The surface that the binder covers on its target, a bacterial transcriptional regulator, is largely helical with an adjoining loop, and it mixes acidic side chains with a few aromatic, polar and basic ones. The binder is a helical minibinder of 69 residues. All structures and binding outcomes described here come from computation, and none has been measured.

Target sequence: MNQNILFSDLQSWDNAKQAVNFPAQQGGALITCWVSLKWLQQHTSQPLVTEDDILAAFSANRFDLEELAEEQIEDEDFDNEGCIFIG

Starting binder sequence: SLEQRINRLVNFLMKDPNVASMSDEDLRAKIRELLKKPIDQGKITEEEFNEIADRTIAGIKEYLKELAQ

The predicted pose of the binder on its target:
């Protein structure tokens, strides 16, 4: 599917999922994207202890994560909940 | 897609408060940095990079012009 994919500025940590939510839209439809703490820790040299640490690591990697999420959306690689998961 | 990548680059760079003060060479260097992974993987040729960079810079300048009216 080759429609415009747009990412909002929103980012939120979900403690139960151990992942950061960063929503996207494709053709006006909301797409929920997640990146795991594990992924963020693998791409950060310092331990991620606080929520602020985690969101800072997300922000530092946001462009790469949006590229990965876009690729998964184009590949229609959605999980059982209809979400994109990077982890 | 090429169009989506250009649009994401424009939107991403426009969030930088210093974007209006960046020269074309500064913008091109930043775009190369942002695309480092696909360039290193051989997914973007130098010719493709030049097209992406030129169109992204043009898009940024148009957006800045609209904001300045």
């Amino acid at each position: 599917m080759n429609q415009n994919i747009l990412f909002s500025d929103l980012q939120s940590w979900d403690n139960a999922k151990q992942a950061v939510n960063f929503p996207a839209q494709q053709g006006g439809a909301l797409i929920t994207c997640w990146v795991s703490l594990k992924w963020l820790q693998q791409h950060t040299s310092q331990p991620l202890v606080t929520e602020d640490d985690i969101l800072a690591a997300f922000s530092a990697n946001r462009f790469d994560l949006e590229e990965l999420a876009e690729e998964q959306i184009e590949d229609e690689d959605f999980d059982n909940e209809g979400c994109i998961f990077i982890g | 897609s090429l169009e989506q990548r250009i649009n994401r680059l424009v939107n991403f760079l426009m969030k930088d408060p210093n974007v209006a003060s960046m020269s074309d060479e500064d913008l091109r260097a930043k775009i190369r940095e942002l695309l480092k992974k696909p360039i290193d993987q051989g997914k973007i040729t130098e010719e493709e990079f030049n097209e992406i960079a030129d169109r992204t810079i043009a898009g940024i300048k148009e957006y800045l012009k609209e904001l300045a009216q």

Each mutant is made from, and compared with, the reference, meaning the best design so far. The first reference is the starting binder, which the model cannot place reliably on the target.

## Mutant 1: position 35

With p.Leu35His, in binder helix 2, predicted affinity falls. A hydrophobic side chain gives way to a more polar ring, but neither version has a dependable placement, so no particular contact can be blamed. The starting binder remains the reference.

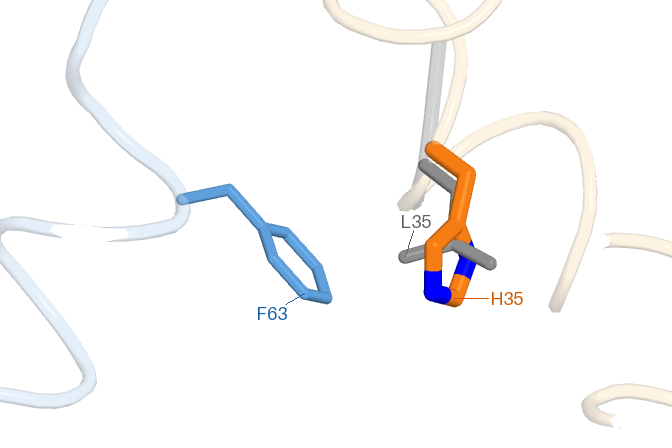
The p.Leu35His site and target Phe63, with the old binder laid onto the new pose; the old side chain is gray, the new one orange and target residues blue. In every panel, a dashed line is a polar contact in that particular model; the text goes by what most predictions agree on, which may be fewer bonds.

## Mutant 2: position 5

The helix 1 replacement p.Arg5Tyr scores below the reference and is discarded. Removing a positive charge could be unhelpful against an acidic surface, although the docking is too uncertain, before and after, to test that idea.

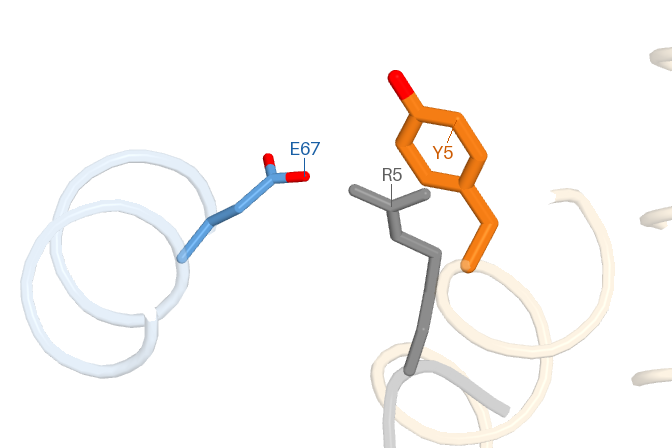
The p.Arg5Tyr site beside target Glu67.

## Mutant 3: position 38

The modelled interface improves with p.Pro38Lys, in helix 2. The binder now takes up a defined position, in which Lys38 forms a salt bridge with target Glu67. The gain plausibly comes from this charge pairing, and perhaps also from removing a proline, which cannot donate a helical backbone hydrogen bond. This mutant becomes the reference.

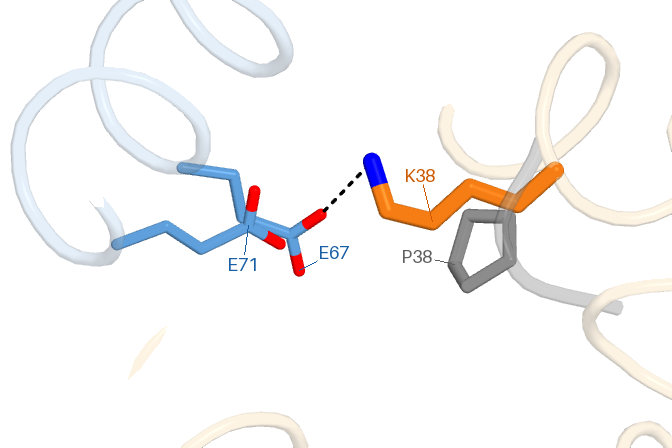
The p.Pro38Lys site with target Glu67 and Glu71.

## Mutant 4: positions 12, 15, 34 and 38

Combining p.Phe12Met, p.Lys15Glu, p.Leu34Glu and p.Lys38Glu makes predicted affinity fall sharply. In the reference, binder Phe12 rests against target Arg62 and Phe63, binder Leu34 also lies on Phe63, and Lys15 and Lys38 pair with target Asp9 and Glu67, respectively. The mutant has no reliable placement. Reversing the lysine charges probably turns attraction into repulsion, and glutamate is a poor partner for a phenyl ring, but the individual effects cannot be separated. The set is dropped.

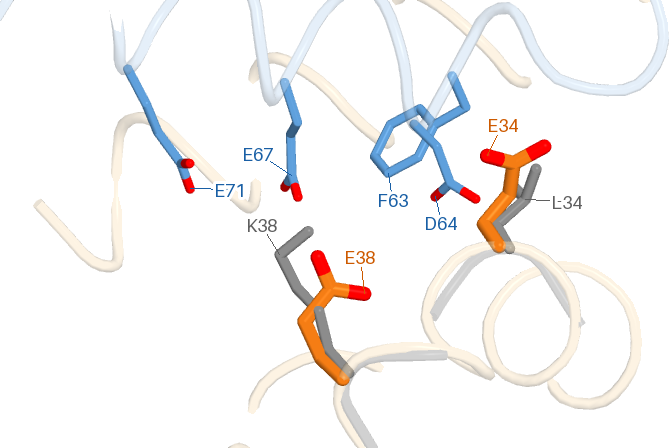
The p.Lys38Glu and p.Leu34Glu sites, laid onto the earlier design's pose, with target Phe63, Asp64, Glu67 and Glu71.

## Mutant 5: positions 5, 25, 38 and 63

The mutant carrying p.Arg5Leu, p.Glu25Asp, p.Lys38Pro and p.Tyr63Trp scores below the reference and is not kept. Binder Arg5 and Lys38 both form salt bridges with target Glu67 in the reference, whereas binder Glu25 (helix 2) and Tyr63 (helix 3) have no lasting contact. With both charges gone, the docking is uncertain again. The return of proline is a natural suspect, given mutant 3, though it is not isolated here.

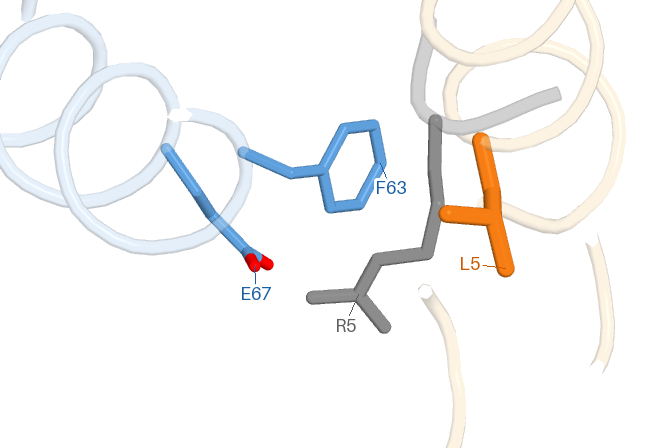
The p.Arg5Leu site with target Phe63 and Glu67.

## Mutant 6: positions 5, 8, 34 and 38

Under p.Arg5Lys, p.Arg8Tyr, p.Leu34Arg and p.Lys38Leu together, the modelled interface deteriorates severely. The reference's Arg8, in helix 1, lies against target Phe63 and Glu67 and pairs its charge with Glu67 and Glu70. The mutant, which cannot be placed with confidence, gives up that charge and that of Lys38, and swaps the leucine beside Phe63 for a charged residue. Any of these could contribute, and retaining a positive charge at position 5 does not rescue it. The reference stands.

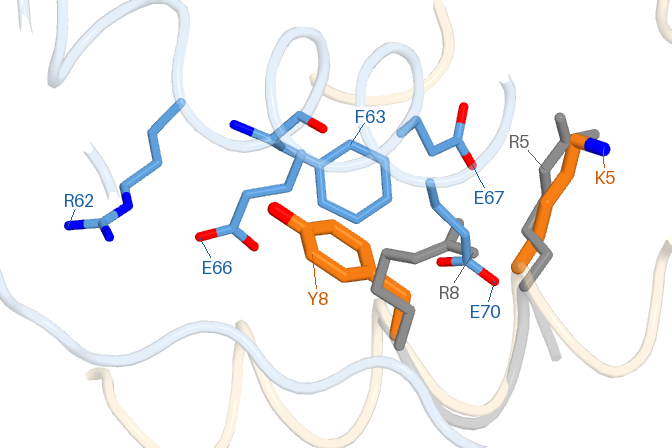
The p.Arg8Tyr and p.Arg5Lys sites, laid onto the earlier design's pose, with target Arg62, Phe63, Glu66, Glu67 and Glu70.

## Mutant 7: position 12

Predicted affinity falls with p.Phe12Tyr. Binder Phe12, in helix 1, sits against target Arg62 and Phe63, and adding just a hydroxyl leaves the binder without a trustworthy pose. The site may be too snug for the extra group, or may bury it without a hydrogen-bonding partner. Phenylalanine stays.

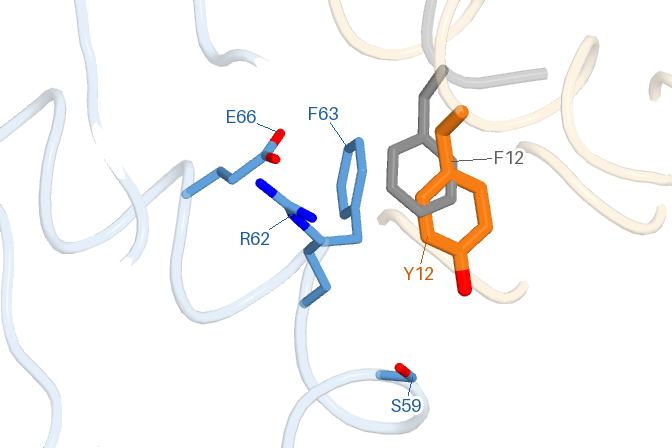
The p.Phe12Tyr site with target Ser59, Arg62, Phe63 and Glu66.

## Mutant 8: position 4

The helix 1 replacement p.Gln4Ala leaves predicted affinity essentially unchanged. Binder Gln4 only grazes target Asn2, Glu70 and Glu74, and alanine makes no persistent contact. Such glancing contacts apparently contribute little, and the reference keeps its glutamine.

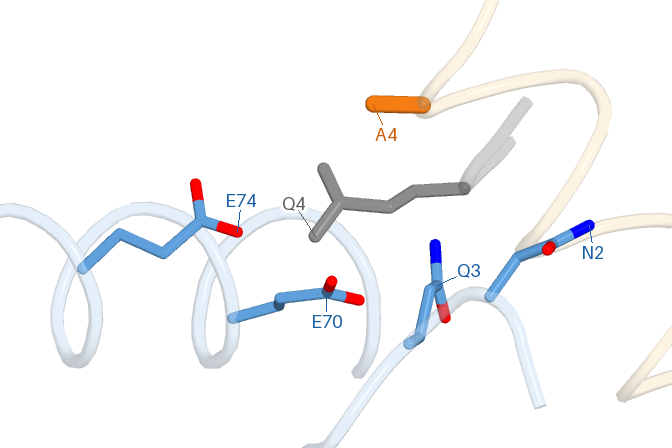
The p.Gln4Ala site with target Asn2, Gln3, Glu70 and Glu74.

## Mutant 9: position 5

With p.Arg5His, the mutant scores about level with the reference. The salt bridge from binder Arg5 to target Glu67 shrinks to a faint touch. Meanwhile, binder Lys15 gains a hydrogen bond to the backbone of target Ser8 and leans on Asp9, though it also nears the like charge of Arg62. Either the Arg5 bridge matters little or these shifts offset its loss. The replacement is not adopted.

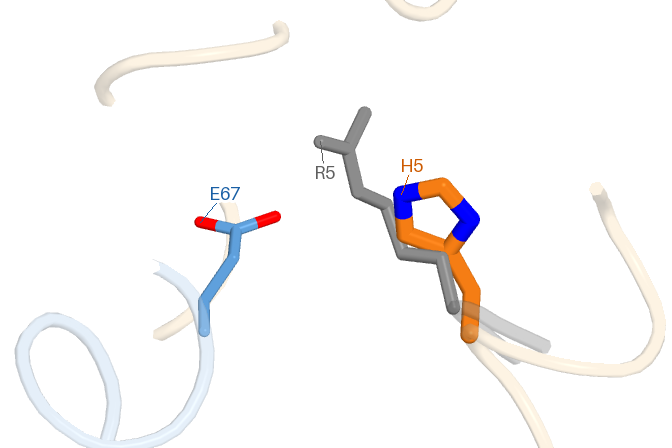
The p.Arg5His site beside target Glu67.

## Mutant 10: position 37

The modelled interface deteriorates with p.Lys37Tyr, in helix 2. Binder Lys37 donates a hydrogen bond to target Asn61 and forms a salt bridge with Asp64. Tyrosine, being neutral and less flexible, cannot reproduce the charge pairing, which may explain why the binder's position becomes uncertain. Lysine is retained.

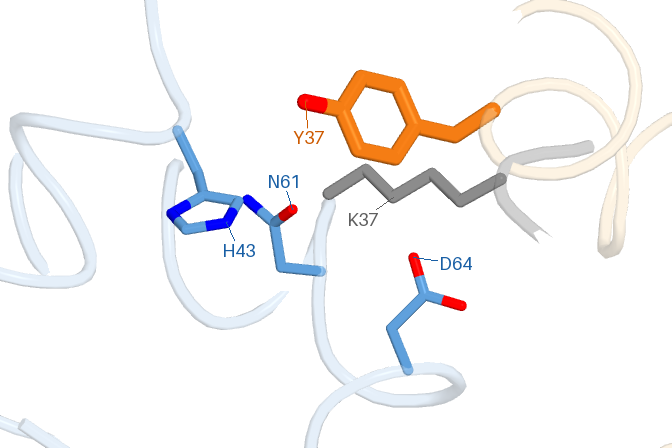
The p.Lys37Tyr site with target His43, Asn61 and Asp64.

## Mutant 11: position 35

Introducing p.Leu35Asp gives a mutant that scores below the reference. Binder Leu35 only brushes target Phe63, yet with aspartate no dependable pose remains. Since histidine also fares poorly here, the position seems to prefer a hydrophobic side chain, possibly to support the binder's own fold as much as the interface. Leucine is kept.

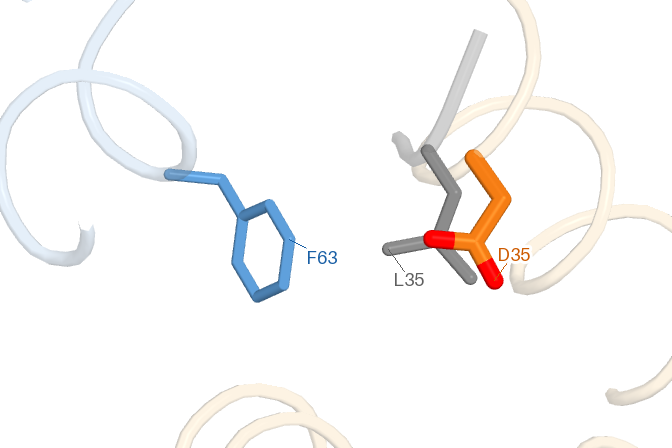
The p.Leu35Asp site beside target Phe63.

## Mutant 12: position 8

With p.Arg8His, predicted affinity rises markedly. Binder Arg8 lies on target Phe63 and Glu67, with salt bridges to Glu67 and Glu70. Histidine gives up those bridges, settles against Phe63, Glu66 and Glu70, and hydrogen-bonds to Glu66. A compact ring that both packs and makes a polar bond appears to suit this spot better than a long cation, despite the surrounding acids. This mutant becomes the reference.

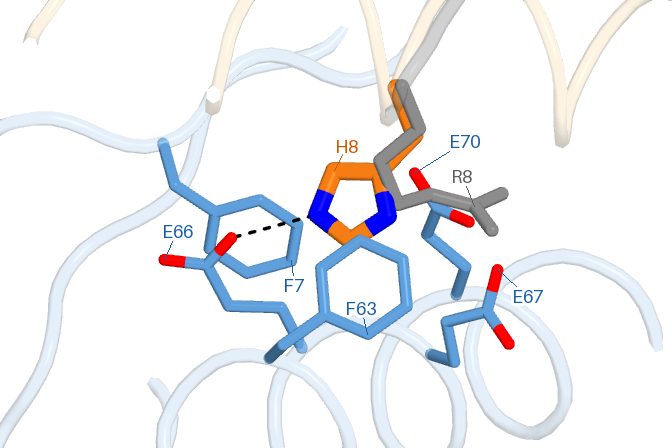
The p.Arg8His site with target Phe7, Phe63, Glu66, Glu67 and Glu70.

## Mutant 13: position 8

Predicted affinity falls when p.His8Leu is introduced. Leucine still packs, against target Phe7, Phe63, Glu67 and Glu70, but cannot make the hydrogen bond to Glu66. Elsewhere, binder Asn11, Phe12 and Lys15 gain contact with target Leu6, Arg62 and Ser8, respectively, while the Lys15 salt bridge to target Asp9 and the packing of binder Leu35 on Phe63 disappear. The new packing seemingly fails to make up for these losses, and histidine stays.

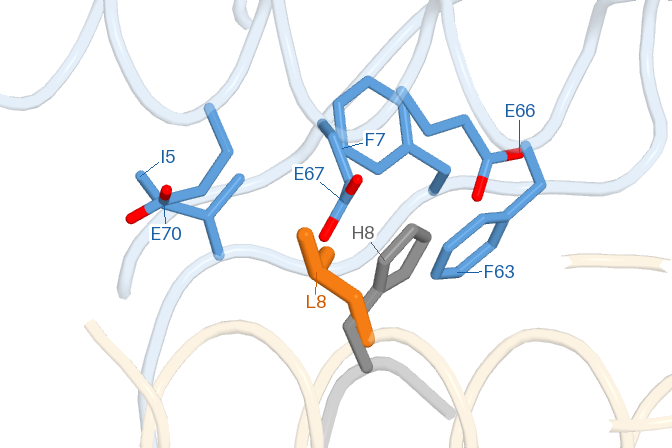
The p.His8Leu site with target Ile5, Phe7, Phe63, Glu66, Glu67 and Glu70.

## Mutant 14: position 48

The modelled interface is much the same after p.Glu48Asp, in helix 3. Neither side chain keeps any contact with the target, and the charge is conserved, so little effect would be expected. The reference is unchanged.

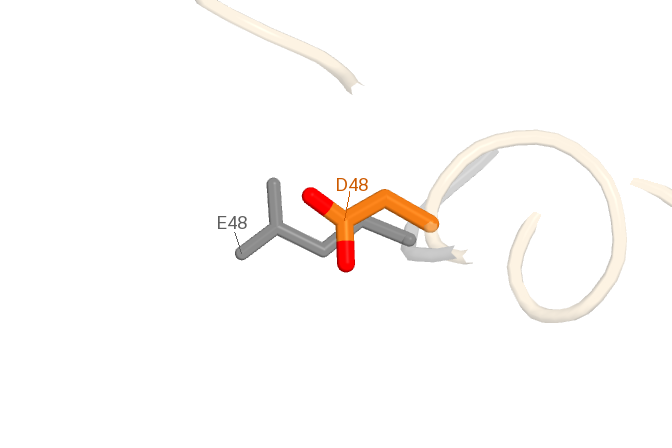
The p.Glu48Asp site, with no target residue near enough to be drawn.

## Mutant 15: positions 3, 8, 34 and 38

The combination of p.Glu3Val, p.His8Phe, p.Leu34Glu and p.Lys38Gln scores far below the reference and is discarded. Binder Glu3 only skims target Asn2, but the other positions are more involved. Phenylalanine cannot supply the His8 hydrogen bond to target Glu66, glutamate replaces the leucine on Phe63, and glutamine lacks the charge that pairs with Glu67. The binder no longer docks reliably, and the loss cannot be assigned to one replacement.

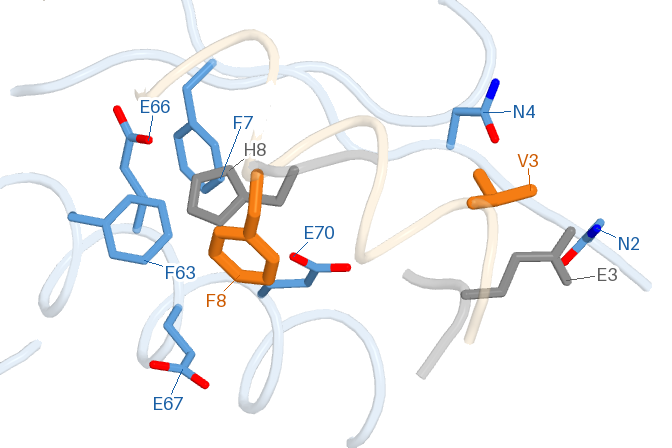
The p.His8Phe and p.Glu3Val sites with target Asn2, Asn4, Phe7, Phe63, Glu66, Glu67 and Glu70.

## Mutant 16: positions 5, 15, 37 and 63

With p.Arg5Met, p.Lys15Arg, p.Lys37Arg and p.Tyr63Trp, the modelled interface improves. Binder Arg15, in helix 1, keeps the lysine's salt bridge to target Asp9 and hydrogen bond to the Phe7 backbone, but loses the bond to the Ser8 backbone. It packs along target Phe7, Ser8 and Asp9 and adds a salt bridge to Glu66, while lying near the like-charged Arg62. Binder Arg37 preserves the bridge to target Asp64 and regains a hydrogen bond to Asn61.

Binder Met5 gives up the bridge to target Glu67 and scarcely meets it, and binder Trp63, like the tyrosine, has no steady contact. Elsewhere, binder His8 gains a hydrogen bond to Glu67, and Phe12 packs against Arg62. Arginine's broad charged group, able to reach several partners, is a plausible source of the gain, but no replacement is tested alone. All four are carried forward.

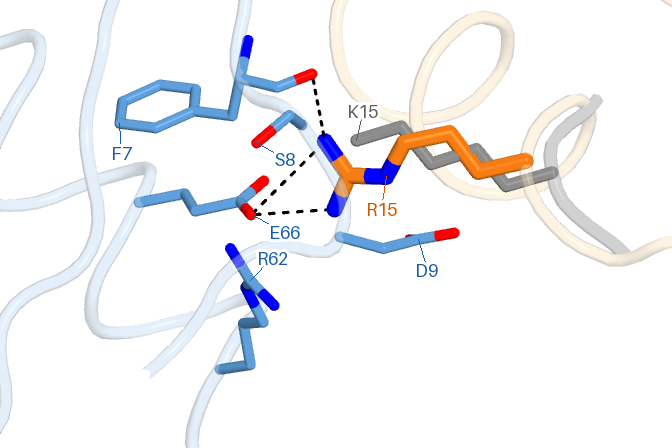
The p.Lys15Arg site with target Phe7, Ser8, Asp9, Arg62 and Glu66.

## The final design and the target's preferences

Mutant 16 is the best design overall. Its predicted affinity is far above that of the starting binder, and its interface is modelled with confidence. It carries p.Arg5Met, p.Arg8His, p.Lys15Arg, p.Lys37Arg, p.Pro38Lys and p.Tyr63Trp.

Final binder sequence: SLEQMINHLVNFLMRDPNVASMSDEDLRAKIRELLKRKIDQGKITEEEFNEIADRTIAGIKEWLKELAQ

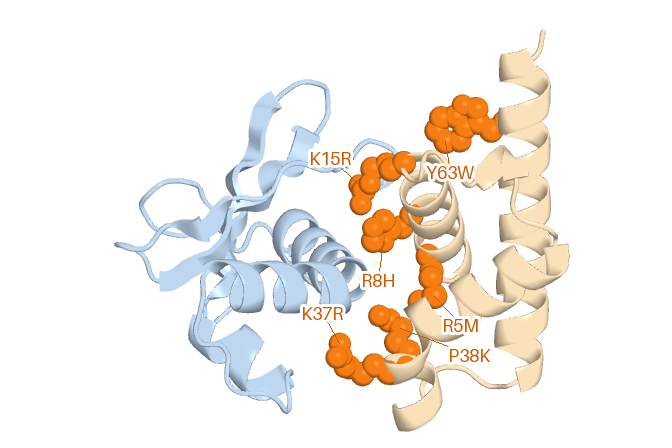
The whole final complex, with the target pale blue, the binder pale orange and the side chains that differ from the start as orange spheres.

The predictions favor a binder that surrounds target Phe63 with nonpolar surface, supplied here by binder Leu9, Phe12, Leu34 and Leu35 together with the ring of His8. Histidine is the preferred residue tried at position 8, where it packs and hydrogen-bonds to target Glu66 and Glu67. Around this centre, positive side chains are favored: binder Arg15 for target Asp9, Glu66 and the Phe7 backbone, Arg37 for Asn61 and Asp64, and Lys38 for Asp64 and Glu67.

The periphery appears more forgiving. Binder Gln4 ends up hydrogen-bonded to target Glu74 but tolerates alanine in an earlier reference, position 5 can do without a charge, and position 48 accepts either acid. The predictions argue against leucine at binder position 8, tyrosine at 5, 12 or 37, histidine or aspartate at 35, and proline at 38. On the weaker evidence of combined replacements, they also disfavor a charge at position 34 and the loss or reversal of positive charge at positions 15 and 38.